Swapping side chains in a nanobody against ribosomal protein bS20

The surface this nanobody covers is a helical face of bS20, a protein of the bacterial small ribosomal subunit, where basic and acidic side chains lie among hydrophobic ones. All structures and binding outcomes here come from computation, and none is measured.

Target sequence: MPLHGSAAKRHRQSEKRRLRNKMVKTRVRSSTRRFLEFVDEKAGEEAQNQYREVSSLLDRAVSKGVLHKNTAARKKRRLHKMLVSLR

Starting nanobody: EVQLVESGGGLVQPGGSLRLSCTASGMDFFIIAMGWYRQAPGNQRELAATISRKGRIKYADSVKGRFTISRDKNTVYLQMNSLKPEDTAVYYCHLKAVDLDVDDGDYWGQGTQVTVSS

The predicted pose of the binder on its target:
Amino acid sequence: MPLHGSAAKRHRQSEKRRLRNKMVKTRVRSSTRRFLEFVDEKAGEEAQNQYREVSSLLDRAVSKGVLHKNTAARKKRRLHKMLVSLR
Amino acid sequence: EVQLVESGGGLVQPGGSLRLSCTASGMDFFIIAMGWYRQAPGNQRELAATISRKGRIKYADSVKGRFTISRDKNTVYLQMNSLKPEDTAVYYCHLKAVDLDVDDGDYWGQGTQVTVSS
């Protein structure tokens, strides 16, 4: 089966990777929104806990190649600045 | 993607009033602050008024007591009273927001002309 089997396998593997990357980005987005809501409510302990989760998700997204490390570092610094301003 | 739609500019006589509005649309951002900047011919763009998500307000000294900024959800307003010829400028809506995907940013409207002339 010259092209269909190999092409179909590459397509399925590419689709799996695209879906995983989407899930990673969705978790980062959802976790970041929750953090910002805690900051807005001045819920400092909850914001601190959520920042740790966002930071972990950003690091893992870099490890998986979903985000560039410079992008993740910039995001962490900006969110941390918001967290510190609550104290 | 964030979009800013401005309205309310125009021509008015000295002492008159105008009300600017600007609506930020898009589902993937978290507002930090909104405001208005203005730029007269030959000048740099300068802050007129800003309001944070929590309602903290700052005005340029030149507009204090005459301009009132307010915000309702994703829409920011600038009530401009007792207008003077020196208020003539293009007024730009400004949004400071966190893009929930990856990047943060400052977003600008296309500007609306305010002209105060006899």

Residues are numbered sequentially along each chain, with no antibody numbering scheme. Target residues are always labelled as such, and all others belong to the binder. Each mutant is built on the working design, the best so far, and compared with it. The starting nanobody has no reliably predicted position on the target.

For D103R, in CDR3, predicted binding is much higher. The nanobody now settles into a defined pose, with R103 lying against target R78. Both are positive, so this contact does not readily explain the gain, although arginines can stack their flat ends together. The mutant becomes the working design.

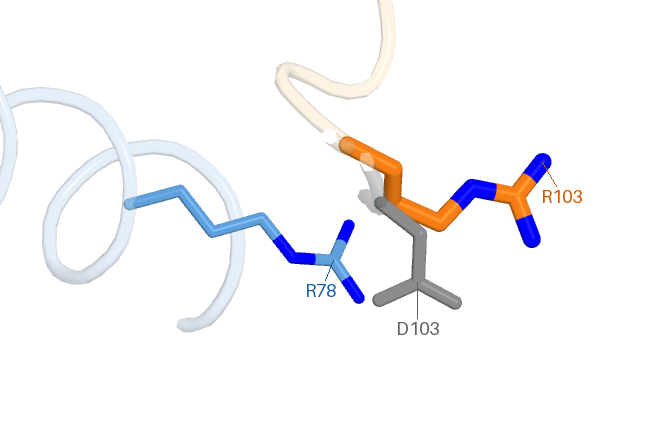
D103R beside target R78, with the old binder laid onto the new pose; in the close-ups the old side chain is gray, the new one orange and target residues blue. Each close-up shows one of several predicted models, with close polar atoms joined by dashes; the text follows the consensus of the predictions, so the two can differ.

The L100E mutant, also in CDR3, is a better predicted binder than the working design. L100 rests against target R29, whereas E100 makes a backbone hydrogen bond with target K75. An acid plausibly suits these basic surroundings better than leucine, though no salt bridge appears here. E100 is carried forward.

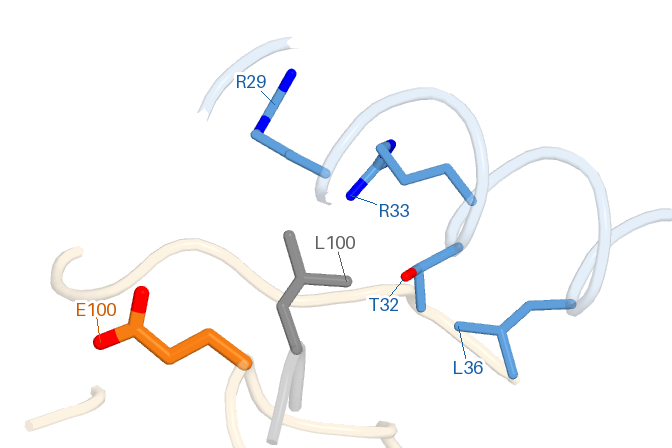
L100E with target R29, T32, R33 and L36.

R53G, placed in CDR2, shifts predicted binding sharply downward. R53 touches target D40, despite lying near the like charge of target R33, while glycine holds no lasting contact. The pose moves: F30, I32 and K54 find new contacts, but D28 loses its salt bridge to target R33 and F30 leaves target D40. The long side chain probably helps set the nanobody's position, and it stays.

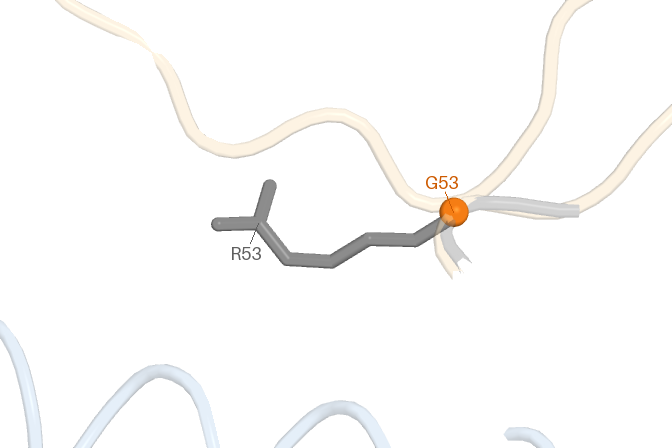
R53G, with the old binder laid onto the new pose and no target residue near enough to draw.

For K54S in CDR2 together with R103D in CDR3, predicted binding is much lower. The defined pose disappears, and with it the salt bridge from K54 to target E41 and the contact of R103 with target R78. Restoring the starting aspartate could be enough to cause this, but the two effects cannot be separated. Neither swap is kept.

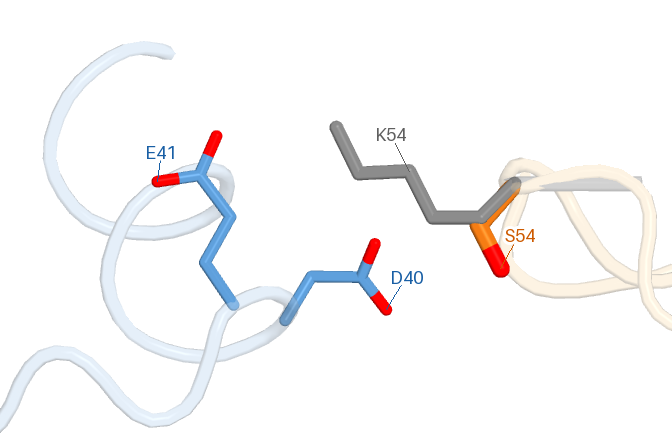
K54S near target D40 and E41, with the mutant laid onto the earlier design's pose.

The F29W mutant, in CDR1, is expected to bind about as well as the working design. Tryptophan keeps the backbone hydrogen bond to target R33 and spreads over target R29, T32, R33 and L36. E100 gains a salt bridge to target R29, but D28 loses its bridges to target R29 and R33. The gains and losses may cancel, and F29 stays.

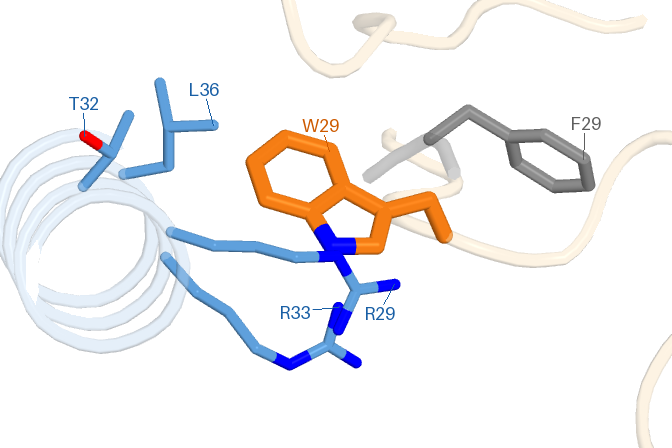
F29W with target R29, T32, R33 and L36.

V98R, introduced into CDR3, moves predicted binding strongly for the worse. Valine sits against target L36 and M82, and arginine reaches only the methionine, while F30 loses touch with target D40. A long, charged side chain seems a poor match for this hydrophobic spot. V98 is retained.

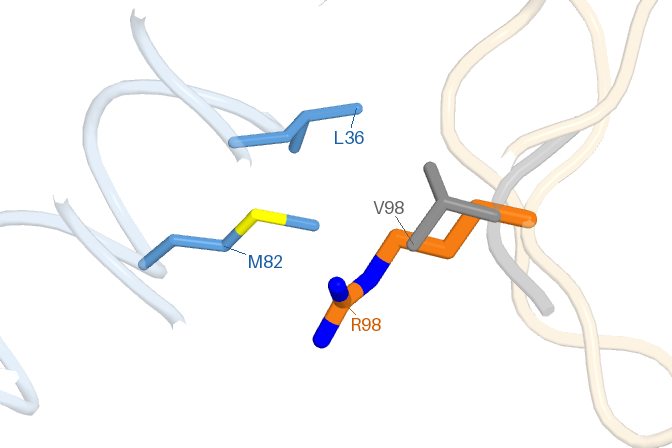
V98R with target L36 and M82.

For E100D, in CDR3, predicted binding is steady. The backbone hydrogen bond to target K75 survives the shortening, and neighbouring D101 gains salt bridges to target R74 and R78. These bring no clear benefit, so the working design keeps E100.

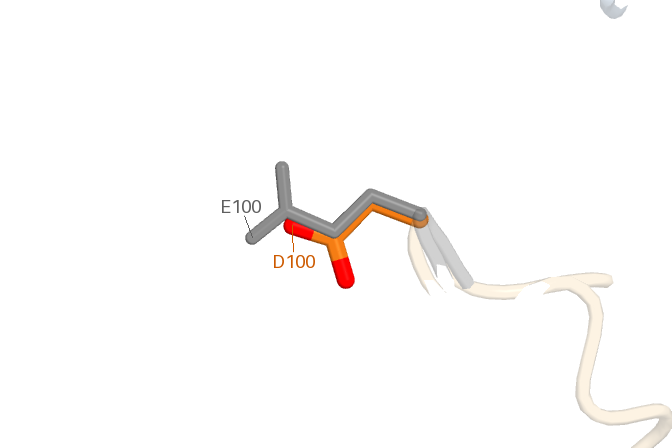
E100D, with no target residue near enough to draw.

The F30H mutant, in CDR1, is a far worse predicted binder than the working design. Phenylalanine lies across target L36, E37 and D40. Histidine keeps the leucine contact and hydrogen bonds to target D40, but no longer covers target E37. The new bond apparently cannot make up for a smaller, more polar ring, and the swap is dropped.

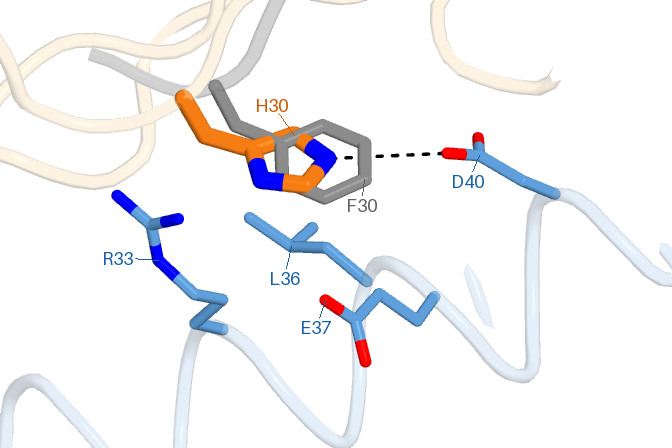
F30H with target R33, L36, E37 and D40.

F30Y, at the same position, shifts predicted binding unfavorably. Tyrosine still covers target L36 and E37, and trades the close fit against target D40 for a hydrogen bond. Its full-sized ring may be why it loses less than histidine does. F30 stays.

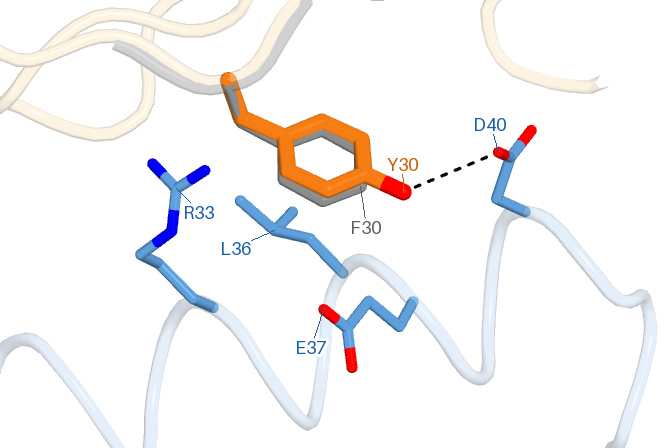
F30Y with target R33, L36, E37 and D40.

For D104E, in CDR3, predicted binding is higher. Aspartate only grazes target M82, while glutamate settles against it. The charge is unchanged, so the likely benefit is the reach of the extra methylene group. E104 joins the working design.

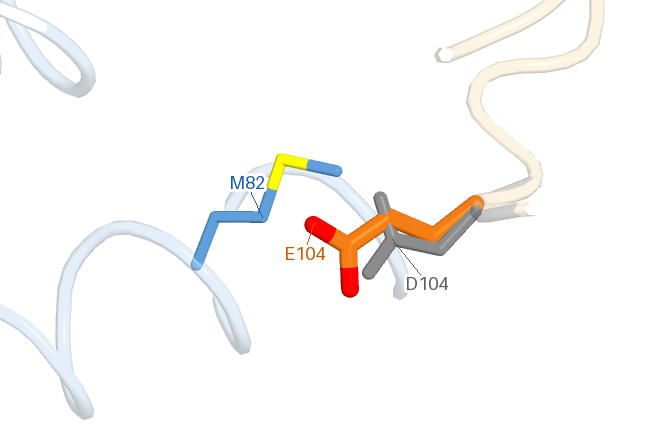
D104E with target M82.

The R53T mutant, in CDR2, is predicted to bind less well than the working design. In the current model R53 forms a salt bridge with target E37, which threonine can touch but cannot pair with by charge. CDR1 rearranges too: F30 moves from target E37 toward target R29, T32 and R33, D28 loses its bridge to target R29, and F29 loses its backbone bond to target R33. As with glycine, the loss suggests that a long, basic side chain suits this acidic edge. R53 is kept.

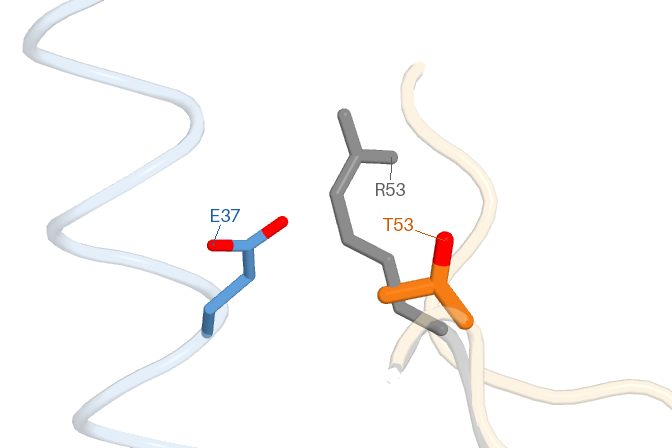
R53T with target E37, the old binder laid onto the new pose.

F29T and F30Y, placed together in CDR1, lower predicted binding greatly. F29 by now lies against target R29, T32, R33 and L36, and threonine keeps only the backbone hydrogen bond to target R33. Y30 touches target R33, L36 and E37 and hydrogen bonds to target D40, while E104 comes away from target M82. This mutant alone cannot divide the loss between its swaps, and both are discarded.

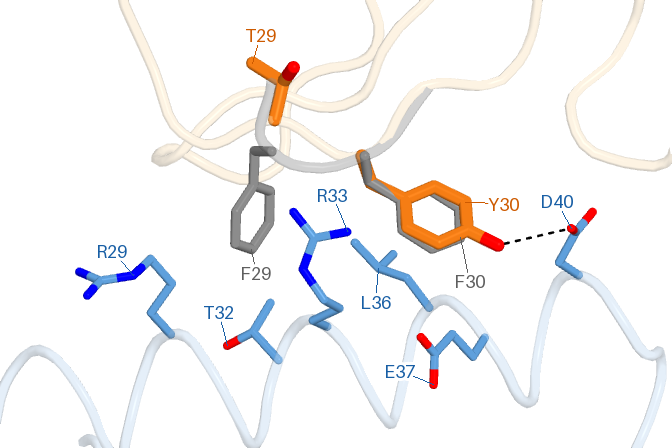
F29T and F30Y with target R29, T32, R33, L36, E37 and D40.

For F30Y alone, now in the design carrying E104, predicted binding is about the same. Tyrosine keeps the contacts with target L36, E37 and D40, and adds target R33 and a hydrogen bond to target D40. Its effect evidently depends on the background. The result also points to F29T, alone or in combination, as the source of the previous loss. F30 remains.

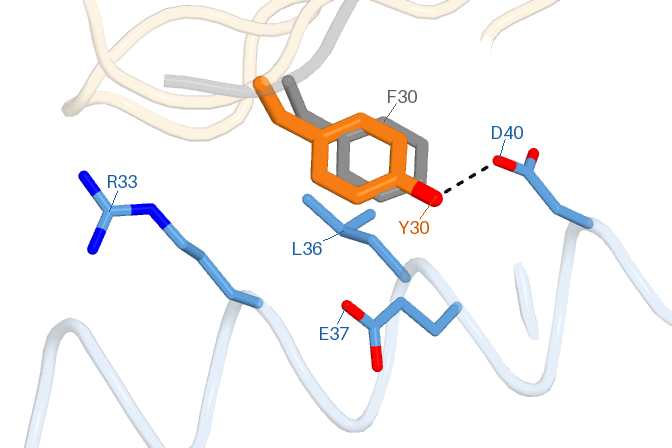
F30Y with target R33, L36, E37 and D40.

The mutant combining I32R in CDR1 with V102Y in CDR3 is a better predicted binder than the working design. I32 has no lasting contact, whereas R32 lies against target D40 and forms a salt bridge with it. Y102 keeps the contacts that valine has with target K75, R78 and L79, gives up target M82, and reaches across to touch and hydrogen bond with target T32. D28 and F30 gain contacts with target R33, while F30 leaves target D40 and V98 leaves target M82. Either swap could account for the gain, and both are carried forward.

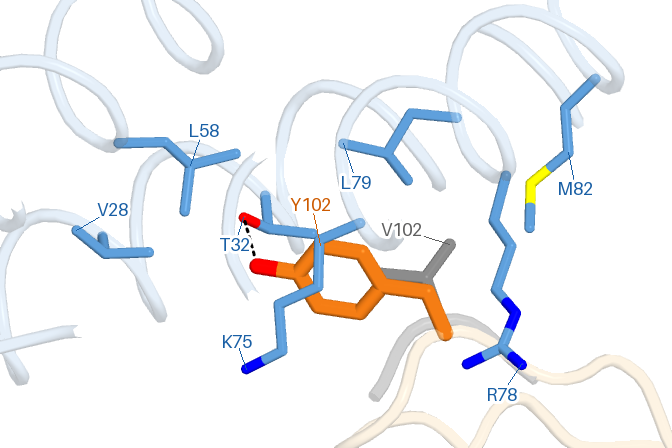
V102Y with target V28, T32, L58, K75, R78, L79 and M82.

D101Q, placed in CDR3, leaves predicted binding where it is. Both residues make a backbone hydrogen bond with target R78, which suggests that the negative charge contributes little here. D101 stays.

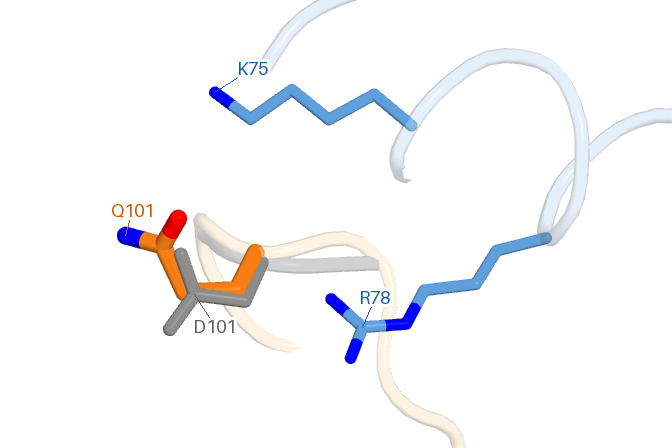
D101Q with target K75 and R78.

For Y102R, in CDR3, predicted binding is much lower. Tyrosine fits among target T32, K75, R78 and L79, but with arginine the nanobody has no dependable pose. A positive charge is probably unwelcome in a partly hydrophobic pocket edged by basic residues, where both valine and tyrosine are accommodated. Y102 is retained.

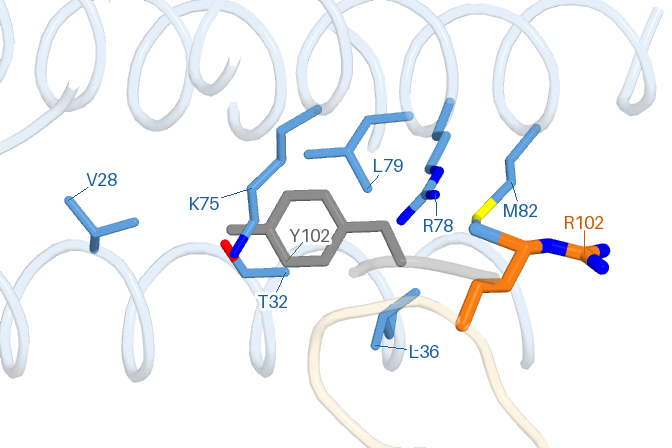
Y102R with target V28, T32, L36, K75, R78, L79 and M82.

The E100D mutant, rebuilt on the current working design, is expected to bind just as well. E100 now forms a salt bridge with target R29, and aspartate preserves it while adding a backbone hydrogen bond to target K75. Charge seems to matter more than length at this CDR3 position. E100 stays.

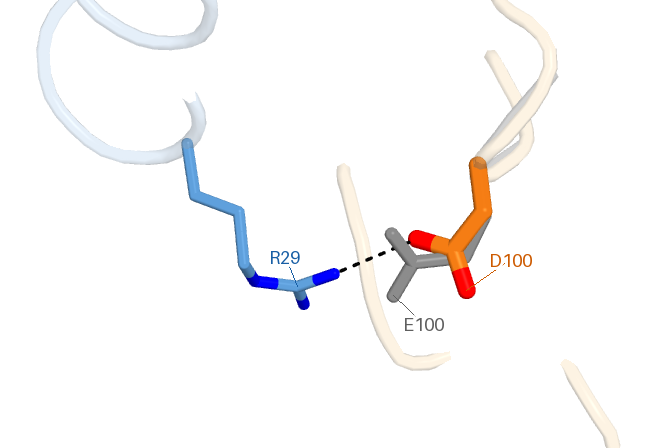
E100D with target R29.

F29V, introduced into CDR1, shifts predicted binding downward. The phenyl ring covers target R29, T32 and R33, while valine only brushes target R33. The backbone bonds from positions 28 and 29 to that arginine go, as does the bridge from E100 to target R29, although V98 regains target M82. Taken with the tryptophan and threonine mutants, this suggests a need for a large ring. F29 is kept.

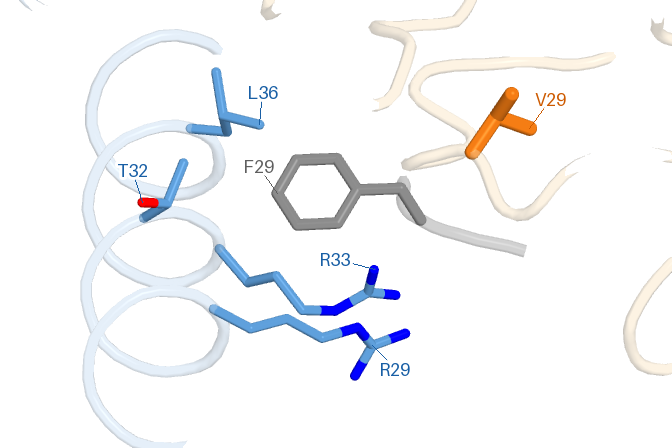
F29V with target R29, T32, R33 and L36.

For R32Y in CDR1 together with E104A in CDR3, predicted binding is much lower. Tyrosine still touches target D40 but cannot form the salt bridge, and alanine scarcely reaches target M82. The backbone bond of D28 moves from target R33 to target R29, and F29 and V98 pick up target L36 and M82 respectively. Either weakened contact could drive the loss, and neither swap is kept.

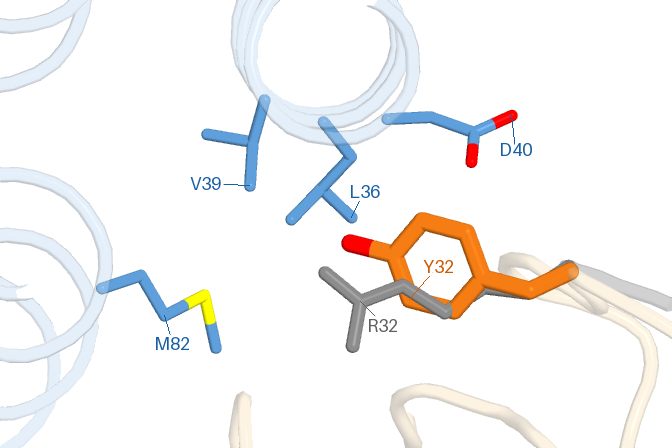
R32Y with target L36, V39, D40 and M82.

The best design overall carries I32R, L100E, V102Y, D103R and D104E. It has a confidently modelled interface and is predicted to bind far better than the start.

Final nanobody: EVQLVESGGGLVQPGGSLRLSCTASGMDFFIRAMGWYRQAPGNQRELAATISRKGRIKYADSVKGRFTISRDKNTVYLQMNSLKPEDTAVYYCHLKAVDEDYREGDYWGQGTQVTVSS

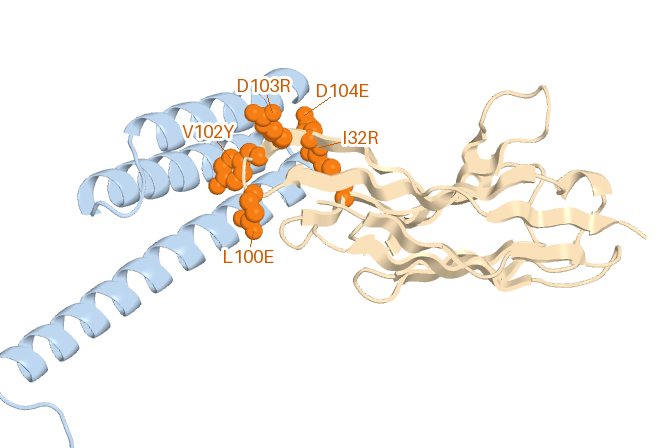
The whole final complex, with the target pale blue, the binder pale orange and side chains that differ from the start as orange spheres.

On this target, the predictions favor aromatic rings in CDR1: phenylalanine or tryptophan at 29 over target R29, T32 and R33, and phenylalanine at 30 over target R33, L36 and E37, with tyrosine tolerated only in some backgrounds. They favor basic residues facing the acidic edge, with R53 at target E37 and R32 at target D40. K54 also pairs with target E37, though neither it nor R32 is tested alone.

In CDR3, the predictions favor a compact hydrophobic residue at 98 against target L36, either acid at 100 near target R29, and an uncharged residue at 102, where tyrosine spans target T32 and L79. They also favor arginine at 103 beside target R78, despite the shared charge, and the reach of glutamate at 104 toward target M82. Position 101 binds through the backbone and accepts glutamine. The swaps to avoid, by these predictions, are arginine at 98 or 102, small side chains at 29 or 53, histidine at 30, and a return to aspartate at 103.